# Designing a minibinder for a Bacteroidota START domain-containing protein

The target is a START domain-containing protein from unclassified Bacteroidota.

Target sequence: MVVNPAENRWELTDEEDGIKFYVRWVPLNSLTEVRERKVEILAHTSLDKALGLVSDIDKASLWMSGIKRASLLKRDNSNQWYSHVLYGLPWPFNDREMITLCRMNRGAGQSKITISMESVEHPYPQAKGVERLTNYKASWEIVEINQNLVKMTFIALSGDPPAFPRVIQDPVIKRVFMGNMRTLKELLEKG

Starting binder: DKKFKKLFKKLMKLIERFIKDRKKNKYKDSKKQKKELSEILSLAYELMDNGGGPFLIILFQDFQ

A model of the two together, with the target as the first chain:
Amino acid sequence: MVVNPAENRWELTDEEDGIKFYVRWVPLNSLTEVRERKVEILAHTSLDKALGLVSDIDKASLWMSGIKRASLLKRDNSNQWYSHVLYGLPWPFNDREMITLCRMNRGAGQSKITISMESVEHPYPQAKGVERLTNYKASWEIVEINQNLVKMTFIALSGDPPAFPRVIQDPVIKRVFMGNMRTLKELLEKG
Amino acid sequence: DKKFKKLFKKLMKLIERFIKDRKKNKYKDSKKQKKELSEILSLAYELMDNGGGPFLIILFQDFQ
């Protein structure tokens, strides 16, 4: 038995039309590992259009699947805000919700933007029958390649153990990630 | 939607069978495990094509 030396290395597992999907293992503790996922997108769009689409919570349902409701809870300033997202599930499963702290930074020369996102504790009332998700972190990196081409990188990690066997969970999640990113790329490239 | 609920219920039953068979070490031959997995994934993809993708992501704890 070999301890996998690529545990922290990104493995490319799918690619289509300028969209690349990677996975890696991340240890949470000595007994538990979770999957971290990365998507790289080449899109024929501007830096500002890409930022505008992925940072606007009101537009999230246009390209992200599963959203029943999404709203801005609080804006501290132009670079820091809190979002609430409600995810709908079919009966008999409880709906899920997440409160996310988002922070945006623009790099030197204004050709690179990063957005960090993480689930946070928040006093927003939790409705009966809705489960609040925690232990989530994600990031966007958007880099201007030229005036009409950007490279966008999304990385996401849930620190919760998987609810289903990984041989079932991983292919399903990959297909949904790729579908969401395909829709996002299409929206960005549509005029 | 009646079609969606029927497919979803069937998917959950197939997953429960897979977990049960795996625990009982019934997979002496990898062909049986691959066949059960293929049935599960095919049904999951059918659900996604019929609007079920959101539910599968959330249920599998993948948060975007």
């Amino acid at each position: 038995m070999v301890v996998n030396p690529a545990e922290n290395r990104w493995e490319l597992t799918d690619e289509e039309d300028g969209i690349k999907f990677y996975v890696r293992w991340v240890p949470l503790n000595s007994l538990t590992e979770v999957r971290e996922r990365k998507v790289e997108i080449l899109a024929h769009t501007s830096l500002d259009k890409a930022l505008g689409l992925v940072s606007d919570i009101d537009k999230a349902s246009l390209w992200m699947s599963g959203i029943k409701r999404a709203s801005l809870l609080k804006r501290d300033n132009s670079n820091q805000w809190y979002s609430h997202v409600l995810y709908g599930l079919p009966w008999p499963f409880n709906d899920r919700e997440m409160i996310t702290l988002c922070r945006m930074n623009r790099g030197a020369g204004q050709s690179k933007i990063t957005i960090s996102m993480e689930s946070v504790e928040h006093p927003y009332p939790q409705a009966k029958g809705v489960e609040r998700l925690t232990n989530y972190k994600a990031s966007w990196e958007i880099v201007e390649i030229n005036q009409n081409l950007v490279k966008m990188t999304f990385i996401a990690l849930s620190g919760d153990p998987p609810a289903f066997p990984r041989v079932i969970q991983d292919p399903v999640i990959k297909r949904v990630f790729m579908g969401n990113m395909r829709t996002l790329k299409e929206l960005l490239e549509k005029g | 939607d009646k079609k969606f609920k029927k497919l979803f219920k069937k998917l959950m039953k197939l997953i429960e069978r897979f977990i049960k068979d795996r625990k009982k070490n019934k997979y002496k031959d990898s062909k049986k495990q691959k066949k059960e997995l293929s049935e599960i994934l095919s049904l999951a993809y059918e659900l996604m094509d019929n609007g079920g993708g959101p539910f599968l992501i959330i249920l599998f704890q993948d948060f975007q």

All structures and binding effects here are computed predictions, not experimental findings.

## 1. F18L+L37Y+F63I

Binder Phe18 (helix 1) and Leu37 (helix 2) rest on target Val167 and Ile168, while loop residue Phe63 contacts target Met98, Leu133 and Tyr136. Modeling this mutant suggests far poorer binding, so the starting design stays. No reliable pose emerges, leaving the cause unclear.

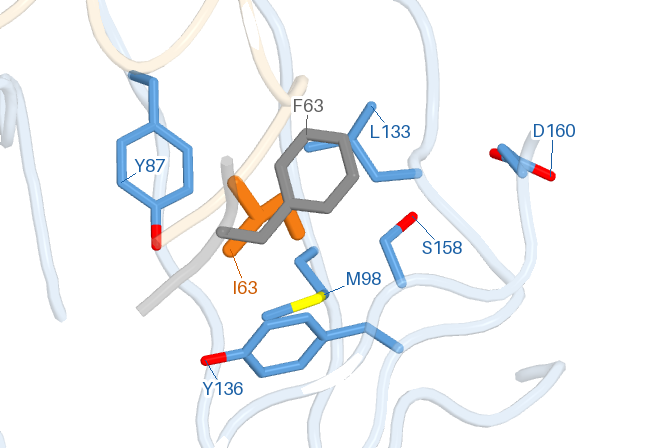
F63I near target Met98, Leu133 and Tyr136, with the old side chain gray, the new one orange and target residues blue. In every panel, a dashed line is a polar contact in that particular model; a bond that most other predictions lack is treated as absent in the text.

## 2. M12F+R22L+Q64T

In binder helix 1, Met12 grazes target Phe93, and Arg22 grazes Pro165 and Val167. The binder's terminal Gln64 hydrogen-bonds to target Tyr136 and Asn180. In this mutant, predicted binding is about as strong as in the starting design, which stays. Phe12 gains target Phe164, but binder Leu59 loses it and Thr64 lacks both hydrogen bonds, so the changes may cancel.

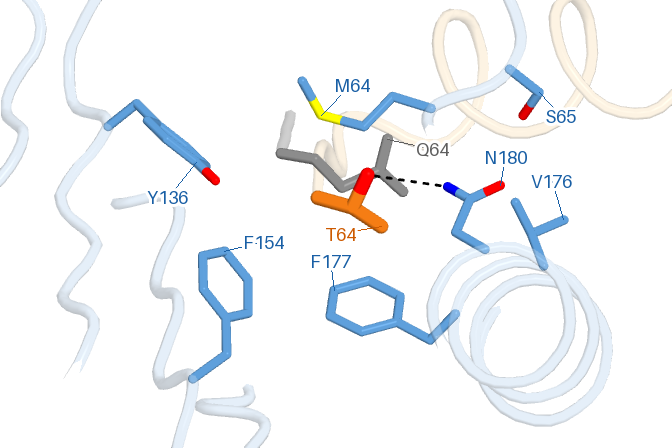
Q64T near target Tyr136, Phe177 and Asn180.

## 3. M48I+I57Q+F63A

Binder Met48 (helix 2) and Ile57 (helix 3) touch target Val176, and Phe63 lies against target Met98, Leu133 and Tyr136. When these mutations are modeled, the complex is stabilized, and all three carry forward.

Ile48 keeps the old contacts, Gln57 adds a hydrogen bond to target Asn180, and Ala63 only brushes Leu133. The new bond may help offset the tail's lost packing and bonds to target Tyr136, though no mutation is isolated.

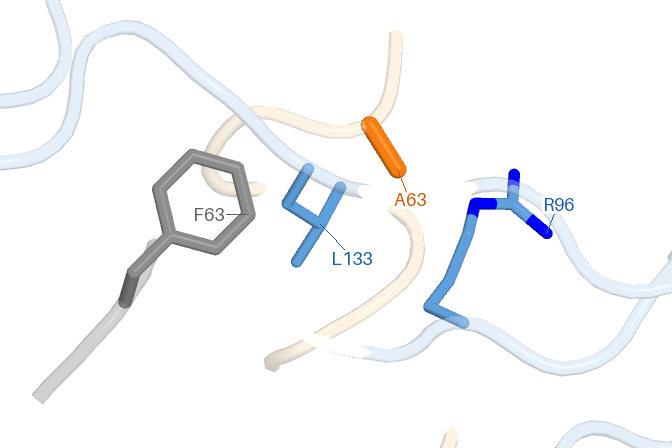
F63A near target Arg96 and Leu133, with the old binder overlaid on the new pose.

## 4. I58P

Binder Ile58, in helix 3, contacts target Tyr87, Leu89 and Arg96. I58P is predicted to leave the binder about as sticky as the best design so far, and is not kept. Pro58 gains a backbone hydrogen bond to Arg96, perhaps offset by packing lost at binder Phe55 and Leu56.

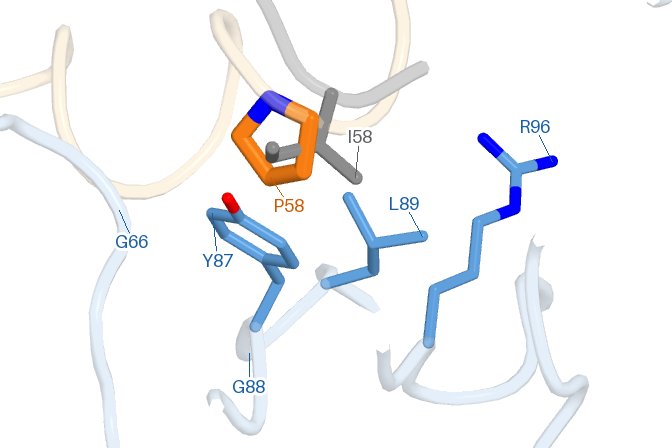
I58P near target Gly66, Tyr87, Leu89 and Arg96.

## 5. E16K+R22L+F60M

Binder Glu16 and Arg22, in helix 1, make little or no target contact. Loop residue Phe60 sits among target Phe164, Ile168, Gln169, Val172 and Ile173. When the mutations are introduced, the predicted complex is tighter, giving a new best design so far.

The pose shifts, Met60 only grazes Ile173, and neither Lys16 nor Leu22 makes lasting contact. These contacts do not explain the gain.

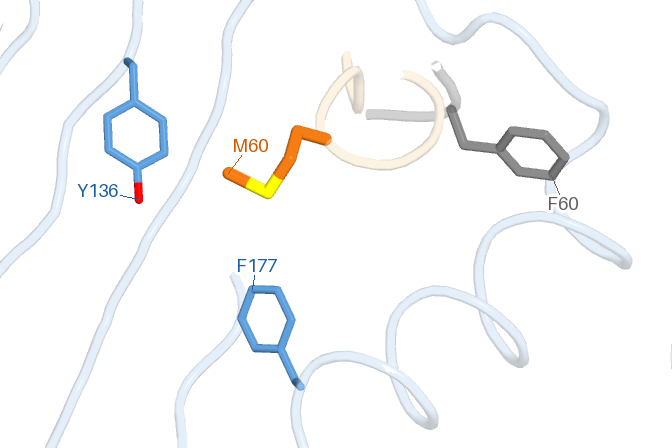
F60M near target Tyr136 and Phe177, with the old binder overlaid on the new pose.

## 6. Y45F+L59F+D62F

Binder Tyr45 (helix 2) leans on target Arg175, Leu59 (helix 3) brushes Phe164, and Asp62 (loop) forms a salt bridge with target Arg37. Modeling suggests poorer binding, and the mutant is dropped. All three phenylalanines find packing partners, but these may not repay the lost salt bridge.

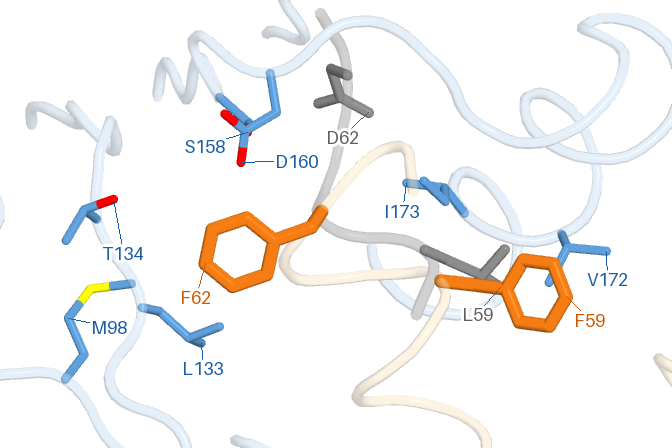
D62F and L59F near target Met98, Leu133, Ser158 and Val172, with the old binder overlaid on the new pose.

## 7. Q61M

Binder loop residue Gln61 touches target Asp160 and makes a backbone hydrogen bond to Gln169. In this mutant, computed binding roughly matches the best design so far, which stays. Met61 trades both contacts for target Tyr136, apparently an even exchange.

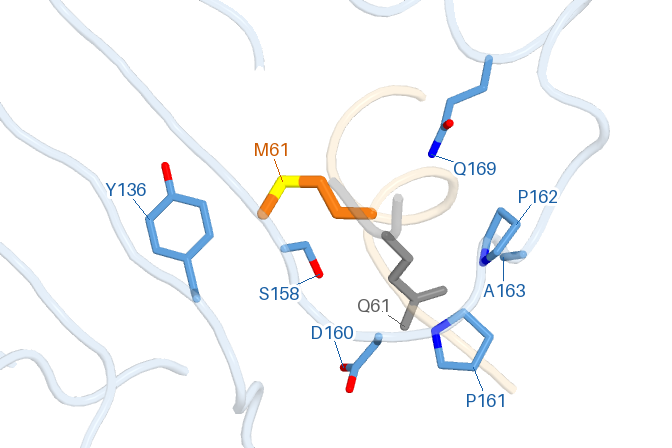
Q61M near target Tyr136, Asp160 and Gln169.

## 8. Q61H

The same Gln61, beside target Asp160 and Gln169, becomes histidine. When this is modeled, the complex is essentially unaffected, so glutamine remains. His61 contacts target Ser158 instead, suggesting that no particular contact here is essential.

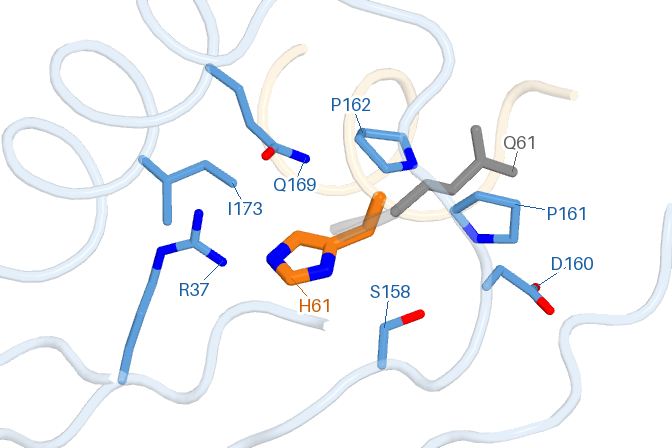
Q61H near target Ser158, Asp160 and Gln169.

## 9. I19V

Binder Ile19, in helix 1, rests on target Pro165. I19V renders the binder no more or less sticky in the prediction, and is not kept. Valine still reaches Pro165, so the extra carbon seems dispensable.

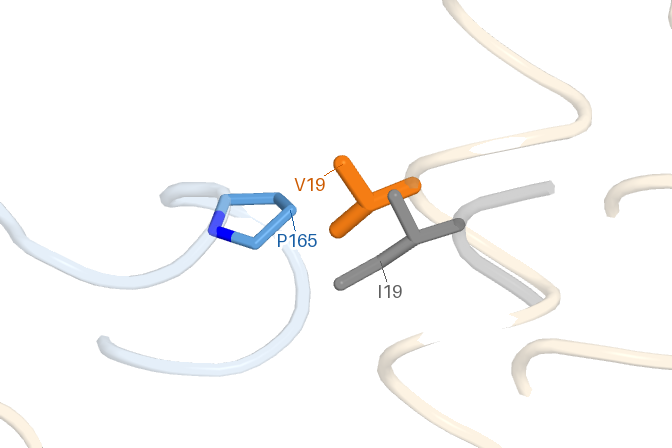
I19V beside target Pro165.

## 10. I15W+L41A+I58V

Binder Ile15 (helix 1) contacts target Phe164 and Ile168, Leu41 (helix 2) contacts Pro171, and Ile58 contacts Leu89. With these mutations introduced, the predicted complex is far weaker, and they are discarded. There is no dependable pose. Tryptophan may crowd the interface while the smaller residues leave gaps.

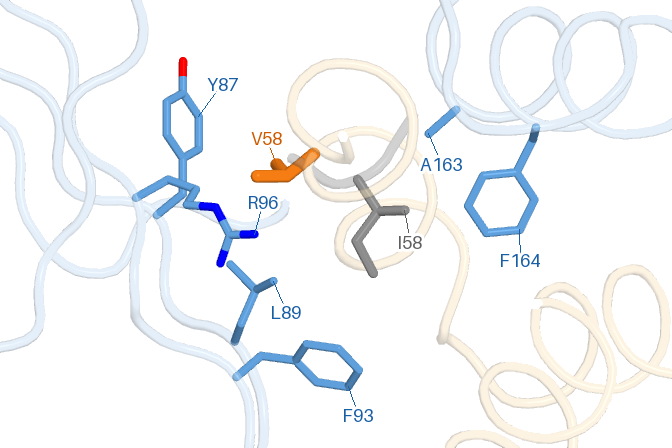
I58V near target Leu89, Phe93 and Phe164.

## 11. M12R+I48V+L59E

Binder Met12 now lies against target Phe93 and Phe164, Ile48 touches Val172, Arg175 and Val176, and Leu59 grazes Phe164. Modeling suggests poorer binding, so the mutant is dropped. Arg12 makes no lasting contact and Val48 loses Val172. Glu59 forms a salt bridge with target Arg96, which probably cannot replace the lost hydrophobic packing.

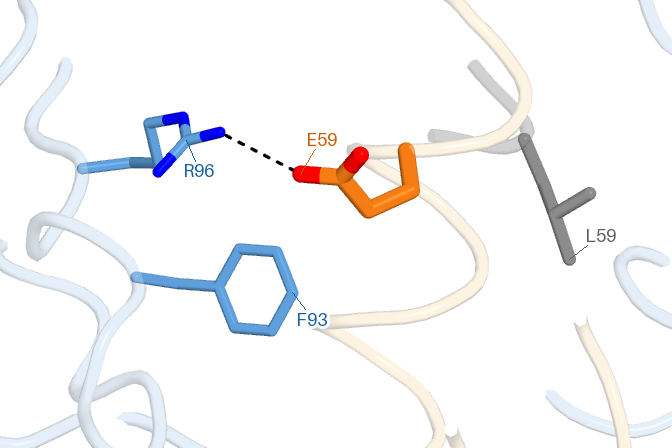
L59E near target Phe93 and Arg96, with the old binder overlaid on the new pose.

## 12. F18K

Binder Phe18 covers target Val167 and Ile168. In this mutant, predicted binding is weaker than in the best design so far, so phenylalanine stays. Lys18 merely brushes Ile168, and a flexible, charged chain likely covers this nonpolar patch poorly.

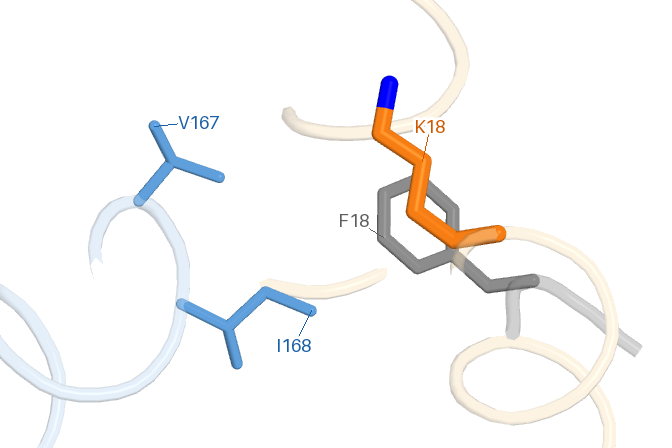
F18K beside target Val167 and Ile168.

## 13. I58P

Binder Ile58 now contacts only target Leu89. When I58P is modeled in this background, the complex is stabilized, and the mutation carries forward.

The pose shifts, and Pro58 nestles among target Leu89, Pro90, Phe93 and Phe164. Binder Gln57 gains hydrogen bonds to the backbone of target Ser65 and, through its own backbone, to Arg96. Since I58P is neutral in mutant 4, its benefit appears to depend on the changes from mutant 5, which may position the compact ring to fit this hydrophobic cluster.

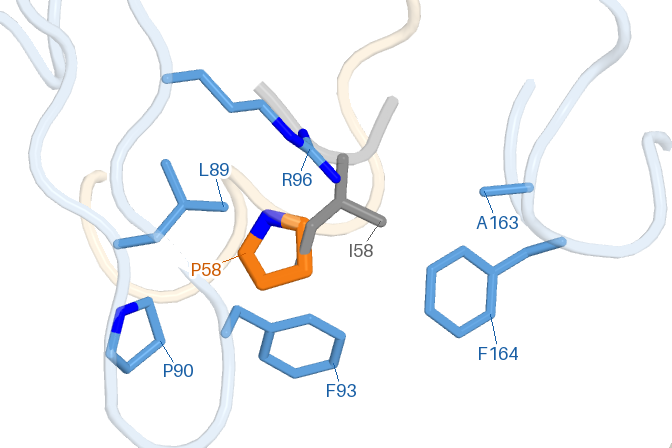
I58P near target Leu89, Pro90, Phe93 and Phe164.

## 14. Y45F+L59F+Q61N

Binder Tyr45 touches target Pro171 and Arg175, Leu59 touches Phe164 and Val172, and Gln61 skims Ser158, Asp160 and Pro161. The mutations leave predicted stickiness about the same and are not kept.

Phe45 retains its partners, while Phe59 and Asn61 add packing and hydrogen bonds, including to target Gln169, without evident benefit. Mutant 6 shares Y45F+L59F, which points to D62F as its liability, although the backgrounds differ.

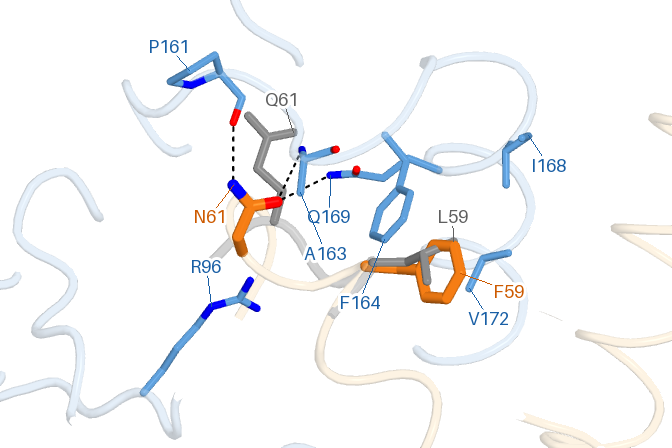
Q61N and L59F near target Pro161, Ala163, Phe164 and Gln169.

## 15. F55I

Binder Phe55, in helix 3, lies against target Pro90. When F55I is introduced, the predicted complex is far weaker, so phenylalanine stays. Ile55 still touches Pro90, but the pose shifts and binder Gln57 loses target Ser65, Gly66 and Leu89. A flat aromatic ring against proline may hold this helix in place as a branched chain cannot.

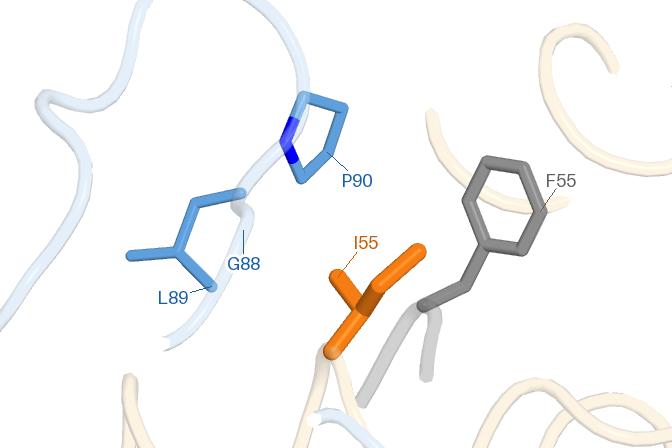
F55I near target Gly88, Leu89 and Pro90.

## 16. F8Y+Q57R+A63V

Binder Phe8 (helix 1) contacts target Pro90 and Phe93, Gln57 bonds to target Ser65 and Arg96, and Ala63 has no stable partner. Modeling suggests far poorer binding, and the mutant is dropped. Val63 reaches target Val176, but Tyr8 loses Pro90 and Arg57 loses both hydrogen bonds. Either loss could be responsible.

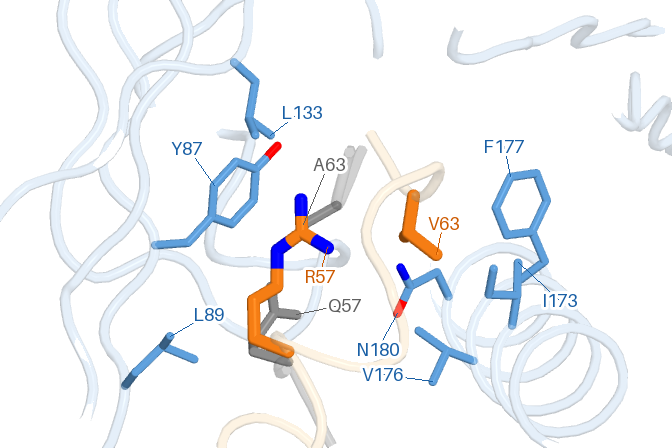
Q57R and A63V near target Tyr87, Leu89 and Val176.

## What this target wants

The overall best is mutant 13, which carries E16K+R22L+M48I+I57Q+I58P+F60M+F63A and is predicted to bind far better than the start.

Final binder: DKKFKKLFKKLMKLIKRFIKDLKKNKYKDSKKQKKELSEILSLAYELIDNGGGPFLQPLMQDAQ

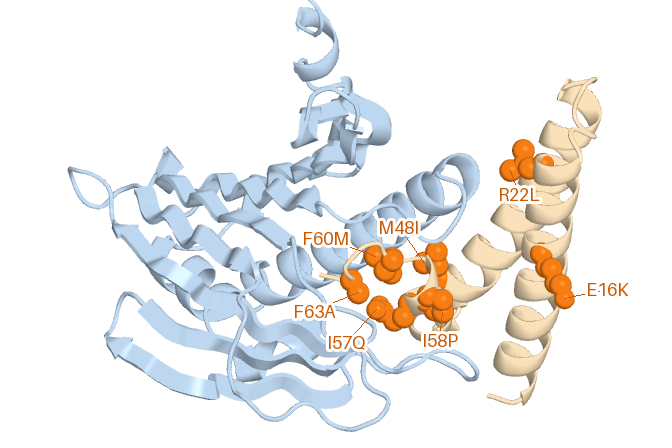
The final complex, with the target pale blue, the binder pale orange and side chains that differ from the start as orange spheres.

The predictions favor a mostly hydrophobic binder face. Ile15, Phe18, Ile19, Leu37 and Ile40 cover target Phe164, Pro165, Val167 and Ile168. Binder Leu41, Tyr45, Ile48 and Met60 follow the target helix from Pro171 to Phe177, where binder Asp49 adds a salt bridge to Arg175.

Around target Pro90 and Phe93, they favor phenylalanine at binder position 55 and possibly 8. Proline at 58 helps in the final background, alongside a hydrogen-bonding glutamine at 57. Position 19 tolerates valine, and position 61 accepts several side chains.

The clearest changes to avoid are lysine at 18 and isoleucine at 55. Combined mutations also caution, less certainly, against charges at 12 and 59, arginine at 57, phenylalanine at 62, and large size changes at 15 and 41. Extra contacts alone do not ensure better predicted binding.